# Substitutions in a minibinder against a DUF4214 domain-containing protein

The starting design was a helical minibinder of 67 residues. Its target was a DUF4214 domain-containing protein from unclassified Hyphomicrobiales, possibly a single domain of it. Structures and outcomes alike came from a computer model, and none was checked by experiment.

Target sequence: MAGAGLTDVANDILGSAEYQSQFGGLDNSQFVSQLFEGALGHPADAAGLQSWTDALAHGETRADVAVGIAESQETRDHFSPAGDTIFRIV

Starting design: MNEELLKEFEKIGEKFGDKNRKRYEKIIKKLDKLSERQQLAMLIIFALAPSVDLAEKALDKFLKLNQ

The predicted pose of the binder on its target:
């Protein structure tokens, strides 16, 4: 599995004193927004925010959601070199 | 590394400040050891990291676990 240990390193950061002192107070939707803004440079759309926030409300850990976002089609599409996003306007 | 991905790693590195620039550049070079899928995962991990020290520790641990 290419993703071995991803949850472990995510949990190390999320459980650190440094992270908790700065971001321990984020609610679930703010946490999802932190990931999108920090990694993808844009907010999640309403459907994506709802879906990931619901996953947290139904027992997924924040580490699991971080890994899920990293492996998502949306993240892969954001970094696709095919240029499809640019061409779709035309 | 994909140019768009490198650009996002560099943008994240700005939060760590100028004094960490050379250290962060060395960390970025370590990402070349990873597949592009793994680099995408590390981008998310680095976006969470509040310090360059935590980002480096996370990458080094991930590299060790995947050797």
């Amino acid at each position: 599995m290419a993703g071995a240990g991803l949850t472990d390193v995510a949990n190390d950061i999320l459980g650190s004193a440094e992270y908790q002192s700065q971001f321990g107070g984020l609610d679930n939707s703010q946490f999802v927004s932190q990931l999108f803004e920090g990694a993808l440079g844009h907010p999640a759309d309403a459907a994506g925010l709802q879906s990931w926030t619901d996953a947290l409300a139904h027992g997924e850990t924040r580490a699991d959601v971080a890994v899920g976002i990293a492996e998502s089609q949306e993240t892969r599409d954001h970094f696709s070199p095919a240029g499809d996003t640019i061409f779709r306007i035309v | 590394m994909n140019e768009e991905l490198l650009k996002e790693f560099e943008k994240i590195g700005e939060k760590f400040g100028d004094k960490n620039r050379k250290r962060y550049e060395k960390i970025i070079k370590k990402l070349d050891k990873l597949s592009e899928r793994q680099q995408l995962a590390m981008l998310i991990i680095f976006a969470l990291a509040p310090s360059v020290d935590l980002a480096e520790k996370a990458l080094d641990k991930f590299l060790k676990l995947n050797q």

The binder's helix 3 lay across a largely nonpolar target surface that included Leu6, Val9, Leu14, Leu35, Ala39 and Ala70. Helix 1 rested on target Phe79, the loop after helix 3 met target Glu18 and Tyr19, and helix 4 followed the target's N-terminal stretch. Each step changed three binder residues in the baseline, the best design up to that point.

## Step 1

The first substitutions were p.Pro50Val, p.Ser51Arg and p.Ala58Phe. On the target, Pro50 had rested against Glu18 and Tyr19, Ser51 had hydrogen-bonded to Glu18, and Ala58 had grazed Val9 and Ile13.

The set was predicted to be very harmful. Arg51 formed a salt bridge with target Glu18 and Phe58 added packing, but Val50 lost target Tyr19. Proline's rigid ring may have helped shape the loop.

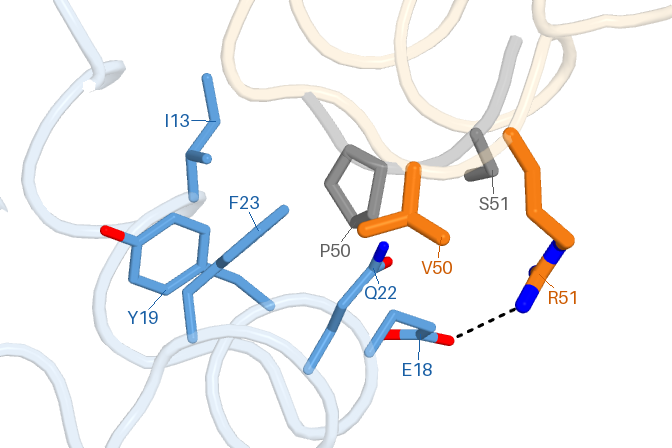
p.Pro50Val and p.Ser51Arg near target Glu18 and Tyr19, with old side chains gray, new ones orange and target residues blue. Throughout, dashed lines are the polar contacts of just the one model drawn; the text counts only contacts that most of the models share.

## Step 2

This step combined p.Lys7Glu, p.Glu8Arg and p.Leu43Ala. Lys7 had no steady partner, Glu8 had touched target Phe79, and Leu43 had covered target Ala39 and Phe79.

Predicted to be helpful, all three entered the baseline. Arg8 reached target Ala39, Leu40 and Phe79, Ala43 only brushed Ala39, and Glu7 stayed clear. The smaller residue at 43 may have made room for arginine's long side chain.

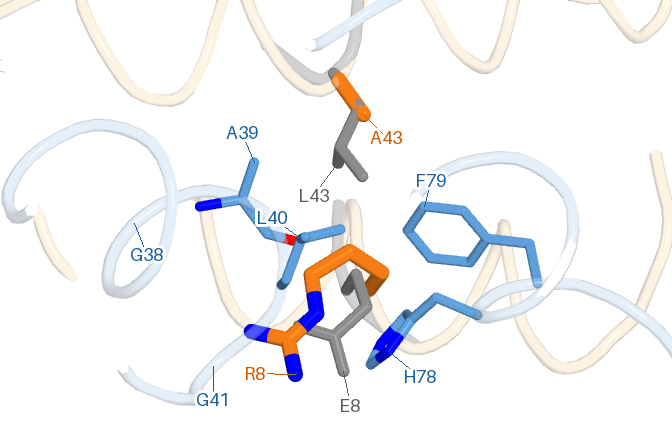
p.Glu8Arg and p.Leu43Ala beside target Ala39, Leu40 and Phe79.

## Step 3

Next came p.Ile12Asn, p.Pro50Arg and p.Phe62Val. Ile12 had skimmed target Gly38 and Ala39, Pro50 had met target Glu18 and Tyr19, and Phe62 had covered target Gly3 and Leu6.

The predicted effect was severely harmful. Arg50 extended to target Gln22 and Phe23, but the binder shifted and its Leu5 and Arg8 left target Phe79. The new contacts apparently did not compensate for that displacement.

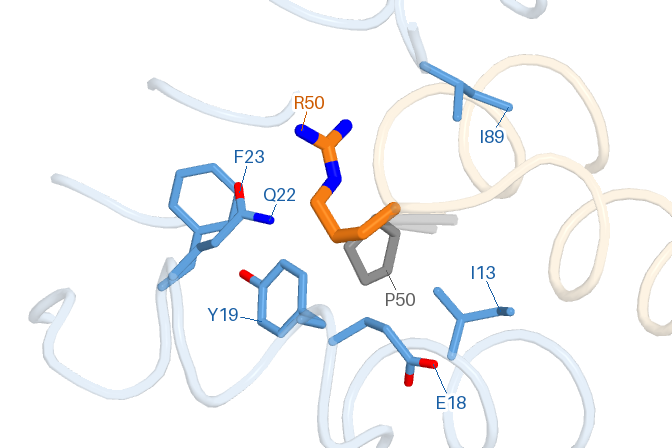
p.Pro50Arg with target Glu18, Tyr19, Gln22 and Phe23.

## Step 4

The substitutions were p.Arg8Lys, p.Ile44Arg and p.Lys61Arg. On the target, Arg8 had touched Ala39, Leu40 and Phe79, and Ile44 had contacted Ala39, Ala66 and Ala70. Lys61 had lain on target Val9 and paired with Asp12.

Together they were predicted to be very harmful. Arg44 hydrogen-bonded to the target backbone and Arg61 added a salt bridge to target Asp8, while Lys8 lost target Phe79. Placing a charge in the nonpolar patch around position 44 was probably costly.

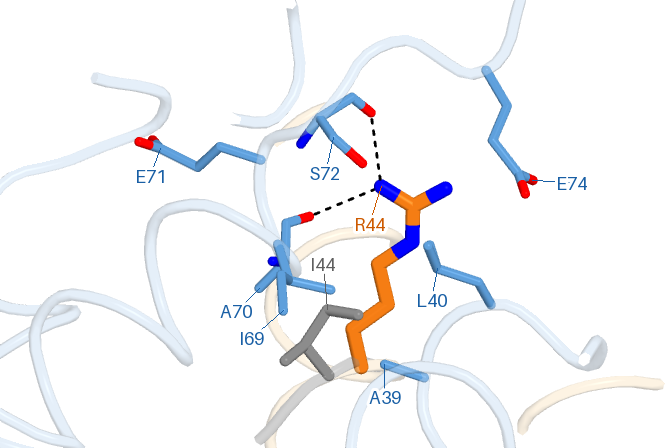
p.Ile44Arg among target Ala39, Leu40, Ala70 and Ser72.

## Step 5

This step introduced p.Ala41Pro, p.Met42Phe and p.Ser51Asn. Ala41 had sat on target Leu6, Met42 had grazed target Leu6 and Val9, and Ser51 had bonded to target Glu18.

The model predicted a harmful result. Pro41 and Phe42 both met target Leu6, but Asn51 lost the hydrogen bond and binder Gln38 left target Ala2. Proline, which lacks a backbone NH, may have disturbed helix 3.

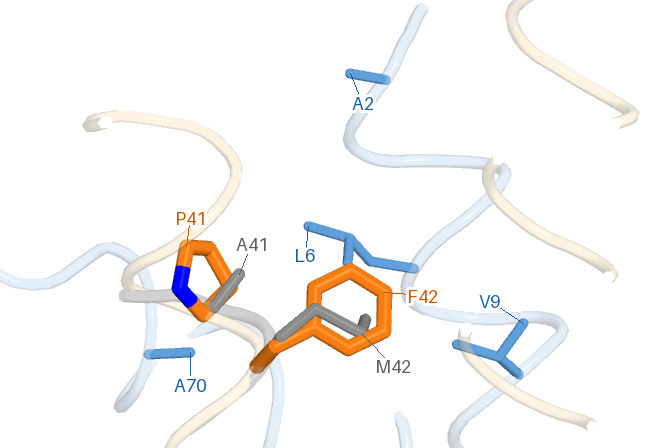
p.Ala41Pro and p.Met42Phe near target Leu6 and Ala70.

## Step 6

Here p.Glu4Asp accompanied p.Ile45Val and p.Leu48Trp. On the target, Glu4 had skimmed the region around Phe79, Ile45 had covered Leu6, Val9 and Ala10, and Leu48 had nestled against Leu14, Phe31 and Leu35.

A strongly harmful effect was predicted. Asp4 lost contact, Val45 moved to target Ile13, and Trp48 traded target Leu14 and Phe31 for Gly38, Ala39 and Ala66. Tryptophan was probably too bulky for the pocket.

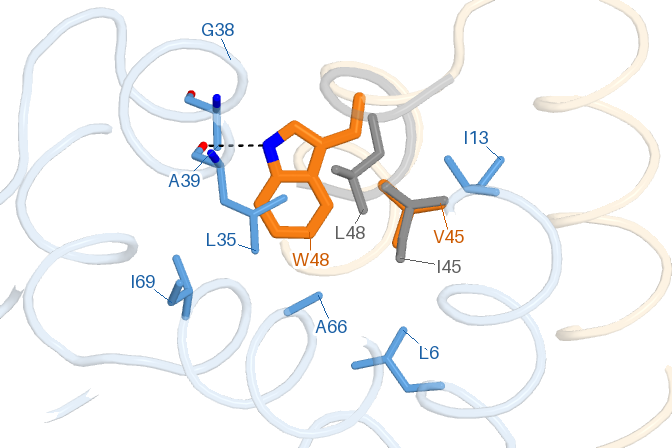
p.Leu48Trp and p.Ile45Val with target Ile13, Leu35 and Ala39.

## Step 7

The next set was p.Leu5Phe, p.Leu48Ala and p.Leu65Phe. Leu5 had leaned on target Phe79, Leu48 had occupied the target's Leu14 pocket, and Leu65 had brushed target Ala4, Gly5 and Asp8.

This was predicted to be harmful. Phe5 kept target Phe79 and Phe65 settled on target Gly5 and Asp8, but Ala48 hardly reached the pocket walls. It likely left a cavity.

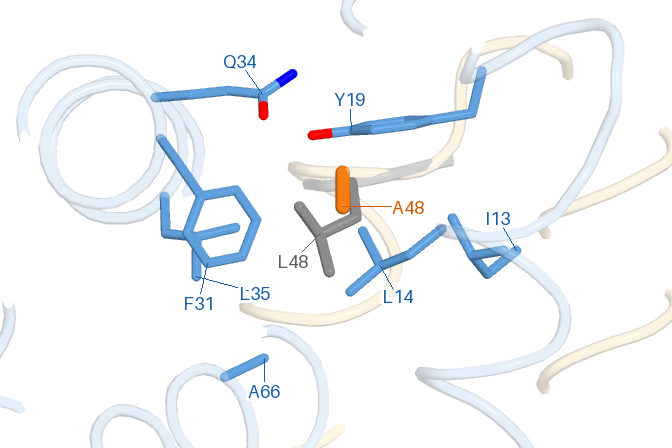
p.Leu48Ala near target Leu14, Phe31 and Leu35.

## Step 8

This step made p.Ala49Met, p.Phe62Val and p.Asn66Met. Ala49 had grazed target Ile13, Phe62 had covered target Gly3 and Leu6, and Asn66 had hydrogen-bonded to the backbone of target Ala4.

The combination was predicted to be highly harmful. Met49 packed against target Ile13, but Val62 kept only target Leu6 and Met66 had no lasting contact. The hold on the target's N-terminus seemed to loosen, as methionine cannot replace an amide's hydrogen bonding.

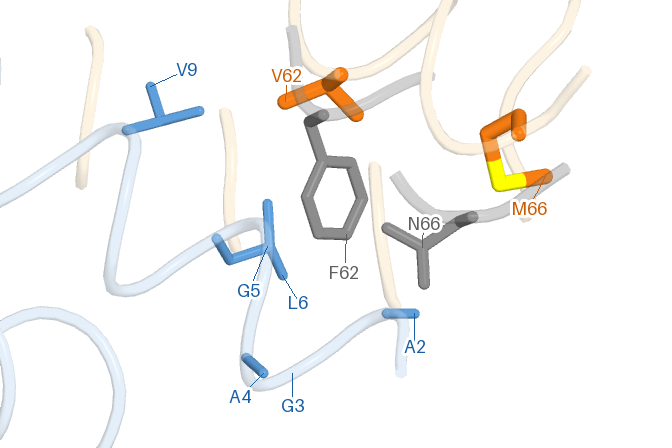
p.Phe62Val and p.Asn66Met beside target Gly3, Ala4 and Leu6.

## Step 9

The changes were p.Glu4Gln, p.Ala41Tyr and p.Ala58Asp. Glu4 had lain loosely near target Phe79, Ala41 on target Leu6, and Ala58 near target Val9 and Ile13.

The prediction was again very harmful. Gln4 remained peripheral, Tyr41 reached target Ala70, and Asp58 came close to target Asp12. Crowding at 41 and repulsion between the aspartates were both plausible causes.

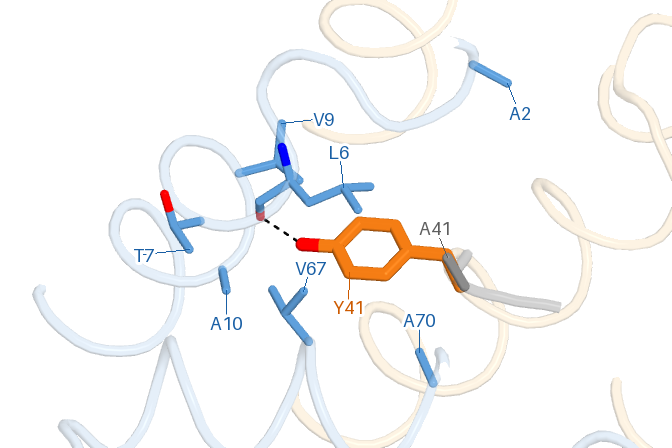
p.Ala41Tyr with target Leu6 and Ala70.

## Step 10

This step paired p.Arg37Gln with p.Lys64Glu and p.Leu65Glu. Arg37 had touched target Met1 and sat near the similarly charged target Arg76. Lys64 had no steady partner, and Leu65 had brushed target Asp8.

The trio was predicted to be harmful. Gln37 removed the like-charge pairing and Glu64 stayed clear, but Glu65 now faced target Asp8. This new repulsion may have contributed.

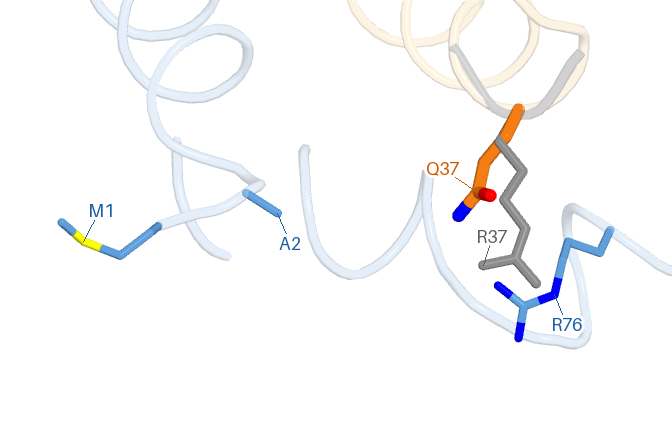
p.Arg37Gln near target Met1, Ala2 and Arg76.

## Step 11

Next were p.Leu5Met, p.Gln38Lys and p.Leu48Asn. Leu5 had touched target Phe79, Gln38 had bonded to the backbone of target Ala2, and Leu48 had filled the target's Leu14 pocket.

The outcome was predicted to be severely harmful. Met5 kept target Phe79, Lys38 lost contact, and Asn48 met target Leu14 and Tyr19 without Phe31 or Leu35. A short amide with no hydrogen-bond partner probably suited the pocket poorly.

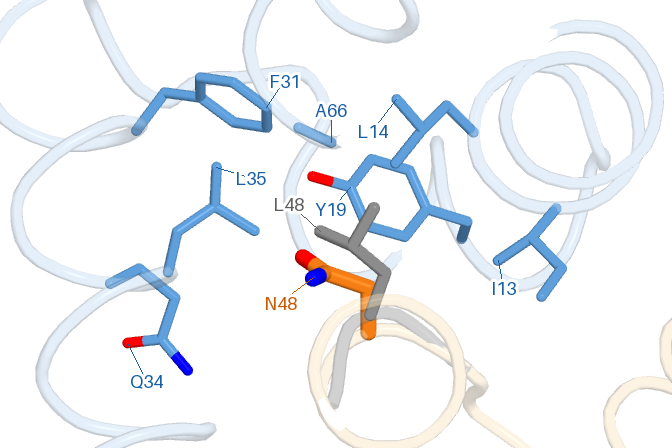
p.Leu48Asn among target Leu14, Tyr19, Phe31 and Leu35.

## Step 12

The substitutions were p.Ile44Leu, p.Leu48Gln and p.Phe62Gln. On the target, Ile44 had contacted Ala39, Ala66 and Ala70, Leu48 had met Leu14, Phe31 and Leu35, and Phe62 had covered Gly3 and Leu6.

These were predicted to be harmless but no better, so the baseline stayed. Leu44 added target Ile69. Gln48 kept target Leu14 and Leu35 and hydrogen-bonded to target Gln34, while Gln62 bonded to the backbone of target Leu6. Glutamine seemed long enough to pack and still satisfy its amide.

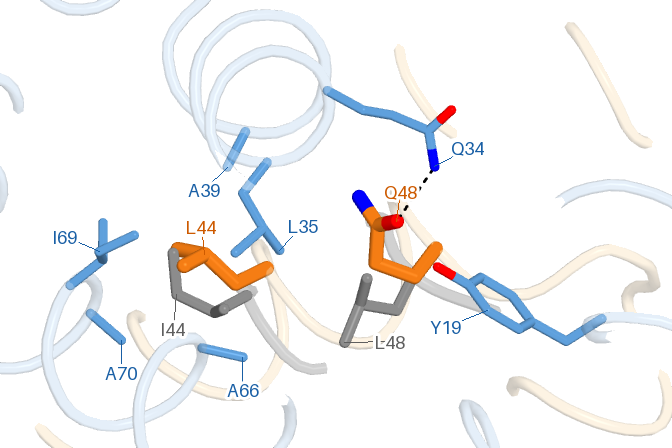
p.Leu48Gln and p.Ile44Leu with target Gln34, Leu35 and Ile69.

## Step 13

This step tried p.Asn2Thr, p.Glu4Asp and p.Lys61Arg. Asn2 and Glu4 had grazed target Phe79, and Lys61 had lain on target Val9 and paired with Asp12.

The predicted effect was harmful. Thr2 lost contact and Asp4 stayed marginal, while Arg61 bridged target Asp8 and Asp12. Binder Gln38 and Phe62 left target Ala2 and Gly3, respectively, but the contacts gave no clear explanation.

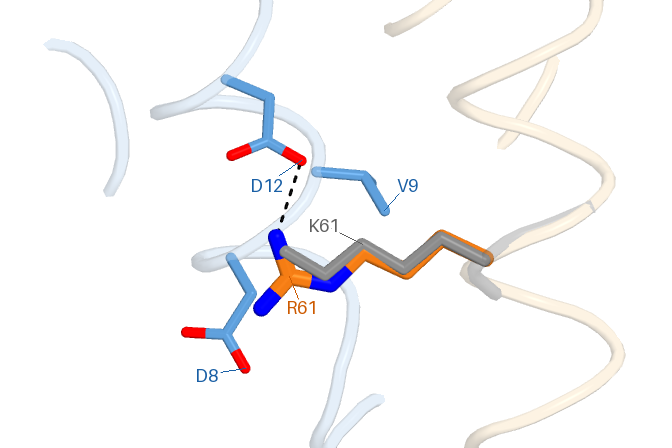
p.Lys61Arg beside target Asp8, Val9 and Asp12.

## Step 14

Here the set was p.Lys11Arg, p.Leu40Ile and p.Ile44Val. Lys11 had no steady partner, Leu40 had touched target Arg76 and Phe79, and Ile44 had met target Ala39, Ala66 and Ala70.

The model predicted them to be helpful, and all three were carried forward. Arg11 stayed clear, Ile40 kept target Phe79, and Val44 kept target Ala39 and Ala70. Compact side chains may have seated helix 3 better, although the contacts alone did not explain the gain.

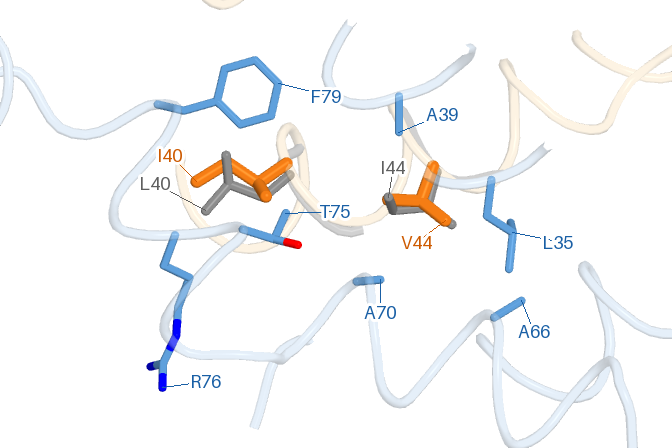
p.Ile44Val and p.Leu40Ile near target Ala39, Ala70 and Phe79.

## Step 15

The new baseline received p.Asn2Thr, p.Pro50Phe and p.Leu65Glu. Asn2 had by now bonded to the backbone of target Phe79. Pro50 had rested on target Glu18 and Tyr19, and Leu65 had skimmed target Ala4 and Gly5.

A very harmful effect was predicted. Thr2 lost the bond, Phe50 exchanged target Tyr19 for Gln22, and Glu65 approached target Asp8. Both a poorer loop fit and charge repulsion could have mattered.

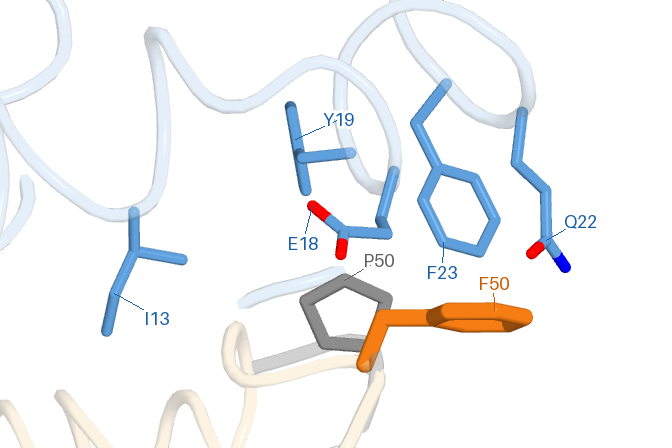
p.Pro50Phe with target Glu18, Tyr19 and Gln22.

## Step 16

Helix 1 received p.Glu4Asp, p.Leu5Ile and p.Arg8Gln. All three original residues had touched target Phe79, and Arg8 had also reached target Ala39.

The set was predicted to be harmful. Those contacts survived, Asp4 added target Pro81, and Gln8 bonded to the backbone of target Gly38. Elsewhere, binder Lys61 left target Val9, but no cause stood out.

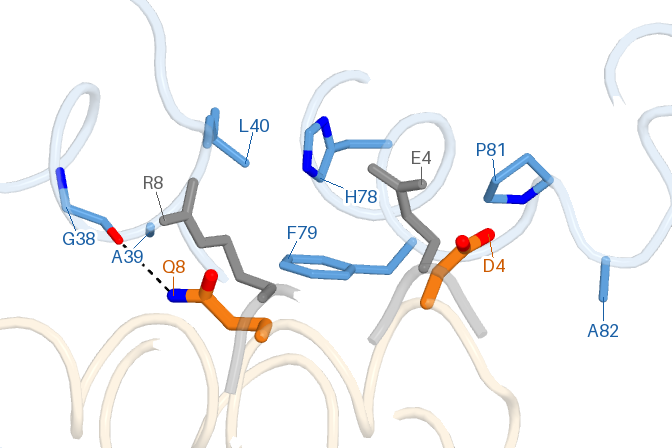
p.Arg8Gln and p.Glu4Asp near target Gly38, Phe79 and Pro81.

## Step 17

This step combined p.Glu4Phe, p.Arg37Gly and p.Ser51Asn. On the target, Glu4 had touched Phe79, Arg37 had contacted Met1 and Ala2 near Arg76, and Ser51 had bonded to Glu18.

Predicted to be harmless, with no appreciable gain, they were not kept. Phe4 met target Phe79 and Pro81, while Gly37 and Asn51 hardly touched the target. The lost contacts were perhaps minor, or offset by new packing and reduced repulsion.

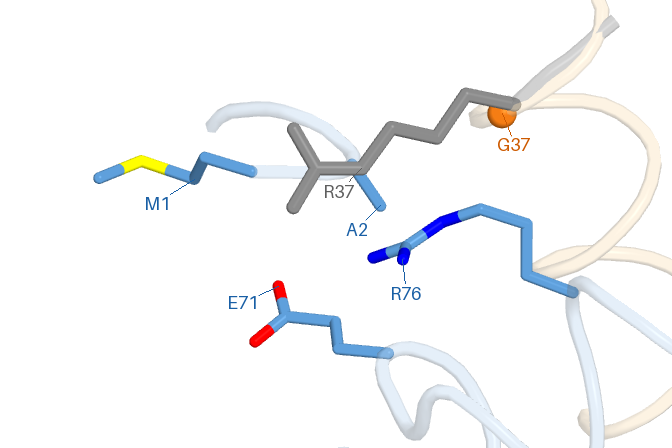
p.Arg37Gly beside target Met1, Ala2 and Arg76.

## Step 18

The changes were p.Asn2Phe, p.Ala41Val and p.Pro50Tyr. Asn2 had bonded to the backbone of target Phe79, Ala41 had sat on target Leu6, and Pro50 had met target Glu18 and Tyr19.

They were predicted to be strongly harmful. Phe2 lost the bond, Val41 added target Val67 and Ala70, and Tyr50 moved to target Phe23. Binder Leu5 and Arg8 left target Phe79, suggesting that the added bulk disturbed the fit.

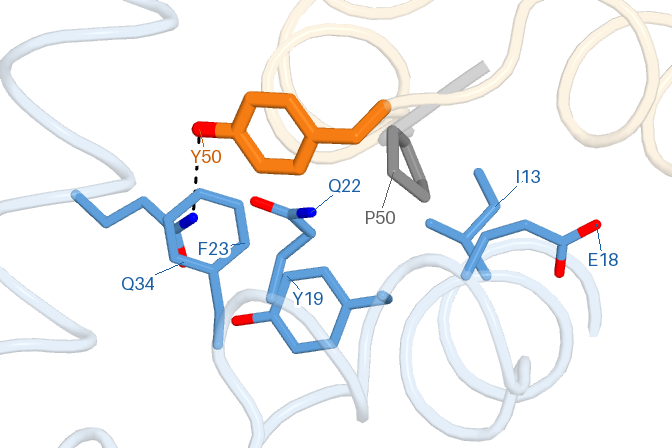
p.Pro50Tyr with target Glu18, Tyr19 and Phe23.

## Step 19

This step made p.Arg8Lys, p.Ala41Pro and p.Val44Ile. On the target, Arg8 had touched Ala39 and Phe79, Ala41 had met Leu6, and Val44 had contacted Ala39 and Ala70.

The result was predicted to be harmful. Lys8 turned toward target His78 and Ile44 toward target Thr75, both leaving target Ala39, while Pro41 kept target Leu6. Proline may again have strained helix 3.

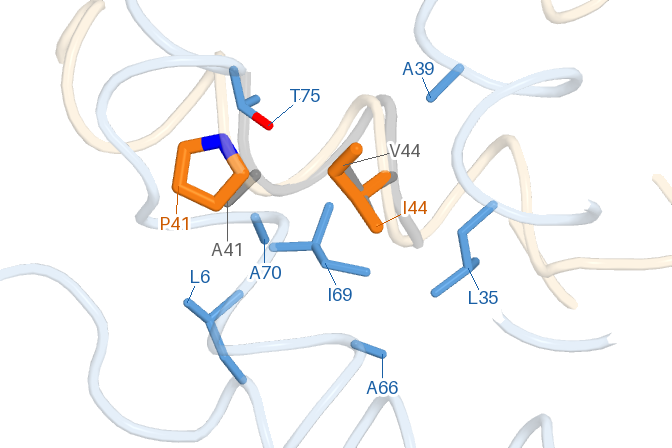
p.Val44Ile and p.Ala41Pro near target Leu6, Ala39, Ala70 and Thr75.

## The final design

The best design came from step 14 and carried p.Lys7Glu, p.Glu8Arg, p.Lys11Arg, p.Leu40Ile, p.Leu43Ala and p.Ile44Val. It was predicted to improve on the start, with a confidently modelled interface.

Final sequence: MNEELLERFERIGEKFGDKNRKRYEKIIKKLDKLSERQQIAMAVIFALAPSVDLAEKALDKFLKLNQ

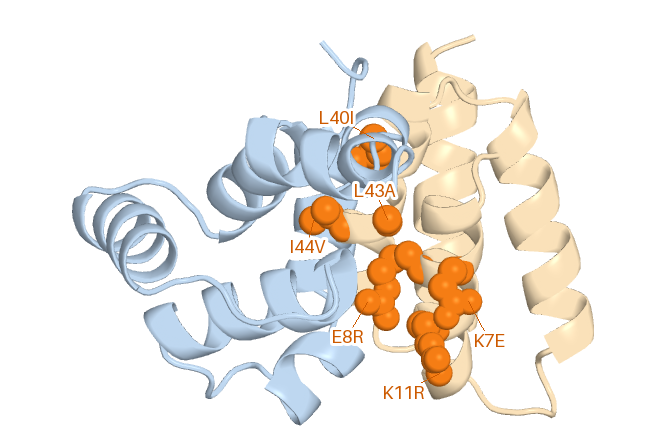
The whole final complex, with the target pale blue, the binder pale orange and side chains that differ from the start as orange spheres.

## What this target wants from a binder

No substitution was tested alone, so these preferences were inferred from groups. The predictions favored a compact, nonpolar face on binder helix 3: Ala41 and Ile45 against target Leu6, Val44 against target Ala39 and Ala70, and Leu48 against target Leu14, Phe31 and Leu35. A hydrogen-bonding glutamine was tolerated at 48, whereas sets with tryptophan, alanine or asparagine there fared worse.

Around target Phe79, they favored binder Leu5, Arg8 and Ile40, with a small residue at 43. Every set that replaced binder Pro50, beside target Glu18 and Tyr19, fared far worse. On helix 4, the predictions favored Lys61 by target Asp12, phenylalanine or glutamine at 62 by target Leu6, and Asn66 bonding to the target backbone.

They disfavored proline or larger side chains at binder position 41, arginine at 44, valine at 62, and acidic residues at 58 or 65 facing target Asp12 or Asp8. Extra contacts and salt bridges often failed to improve predicted binding, while both helpful sets made a nonpolar side chain on helix 3 smaller.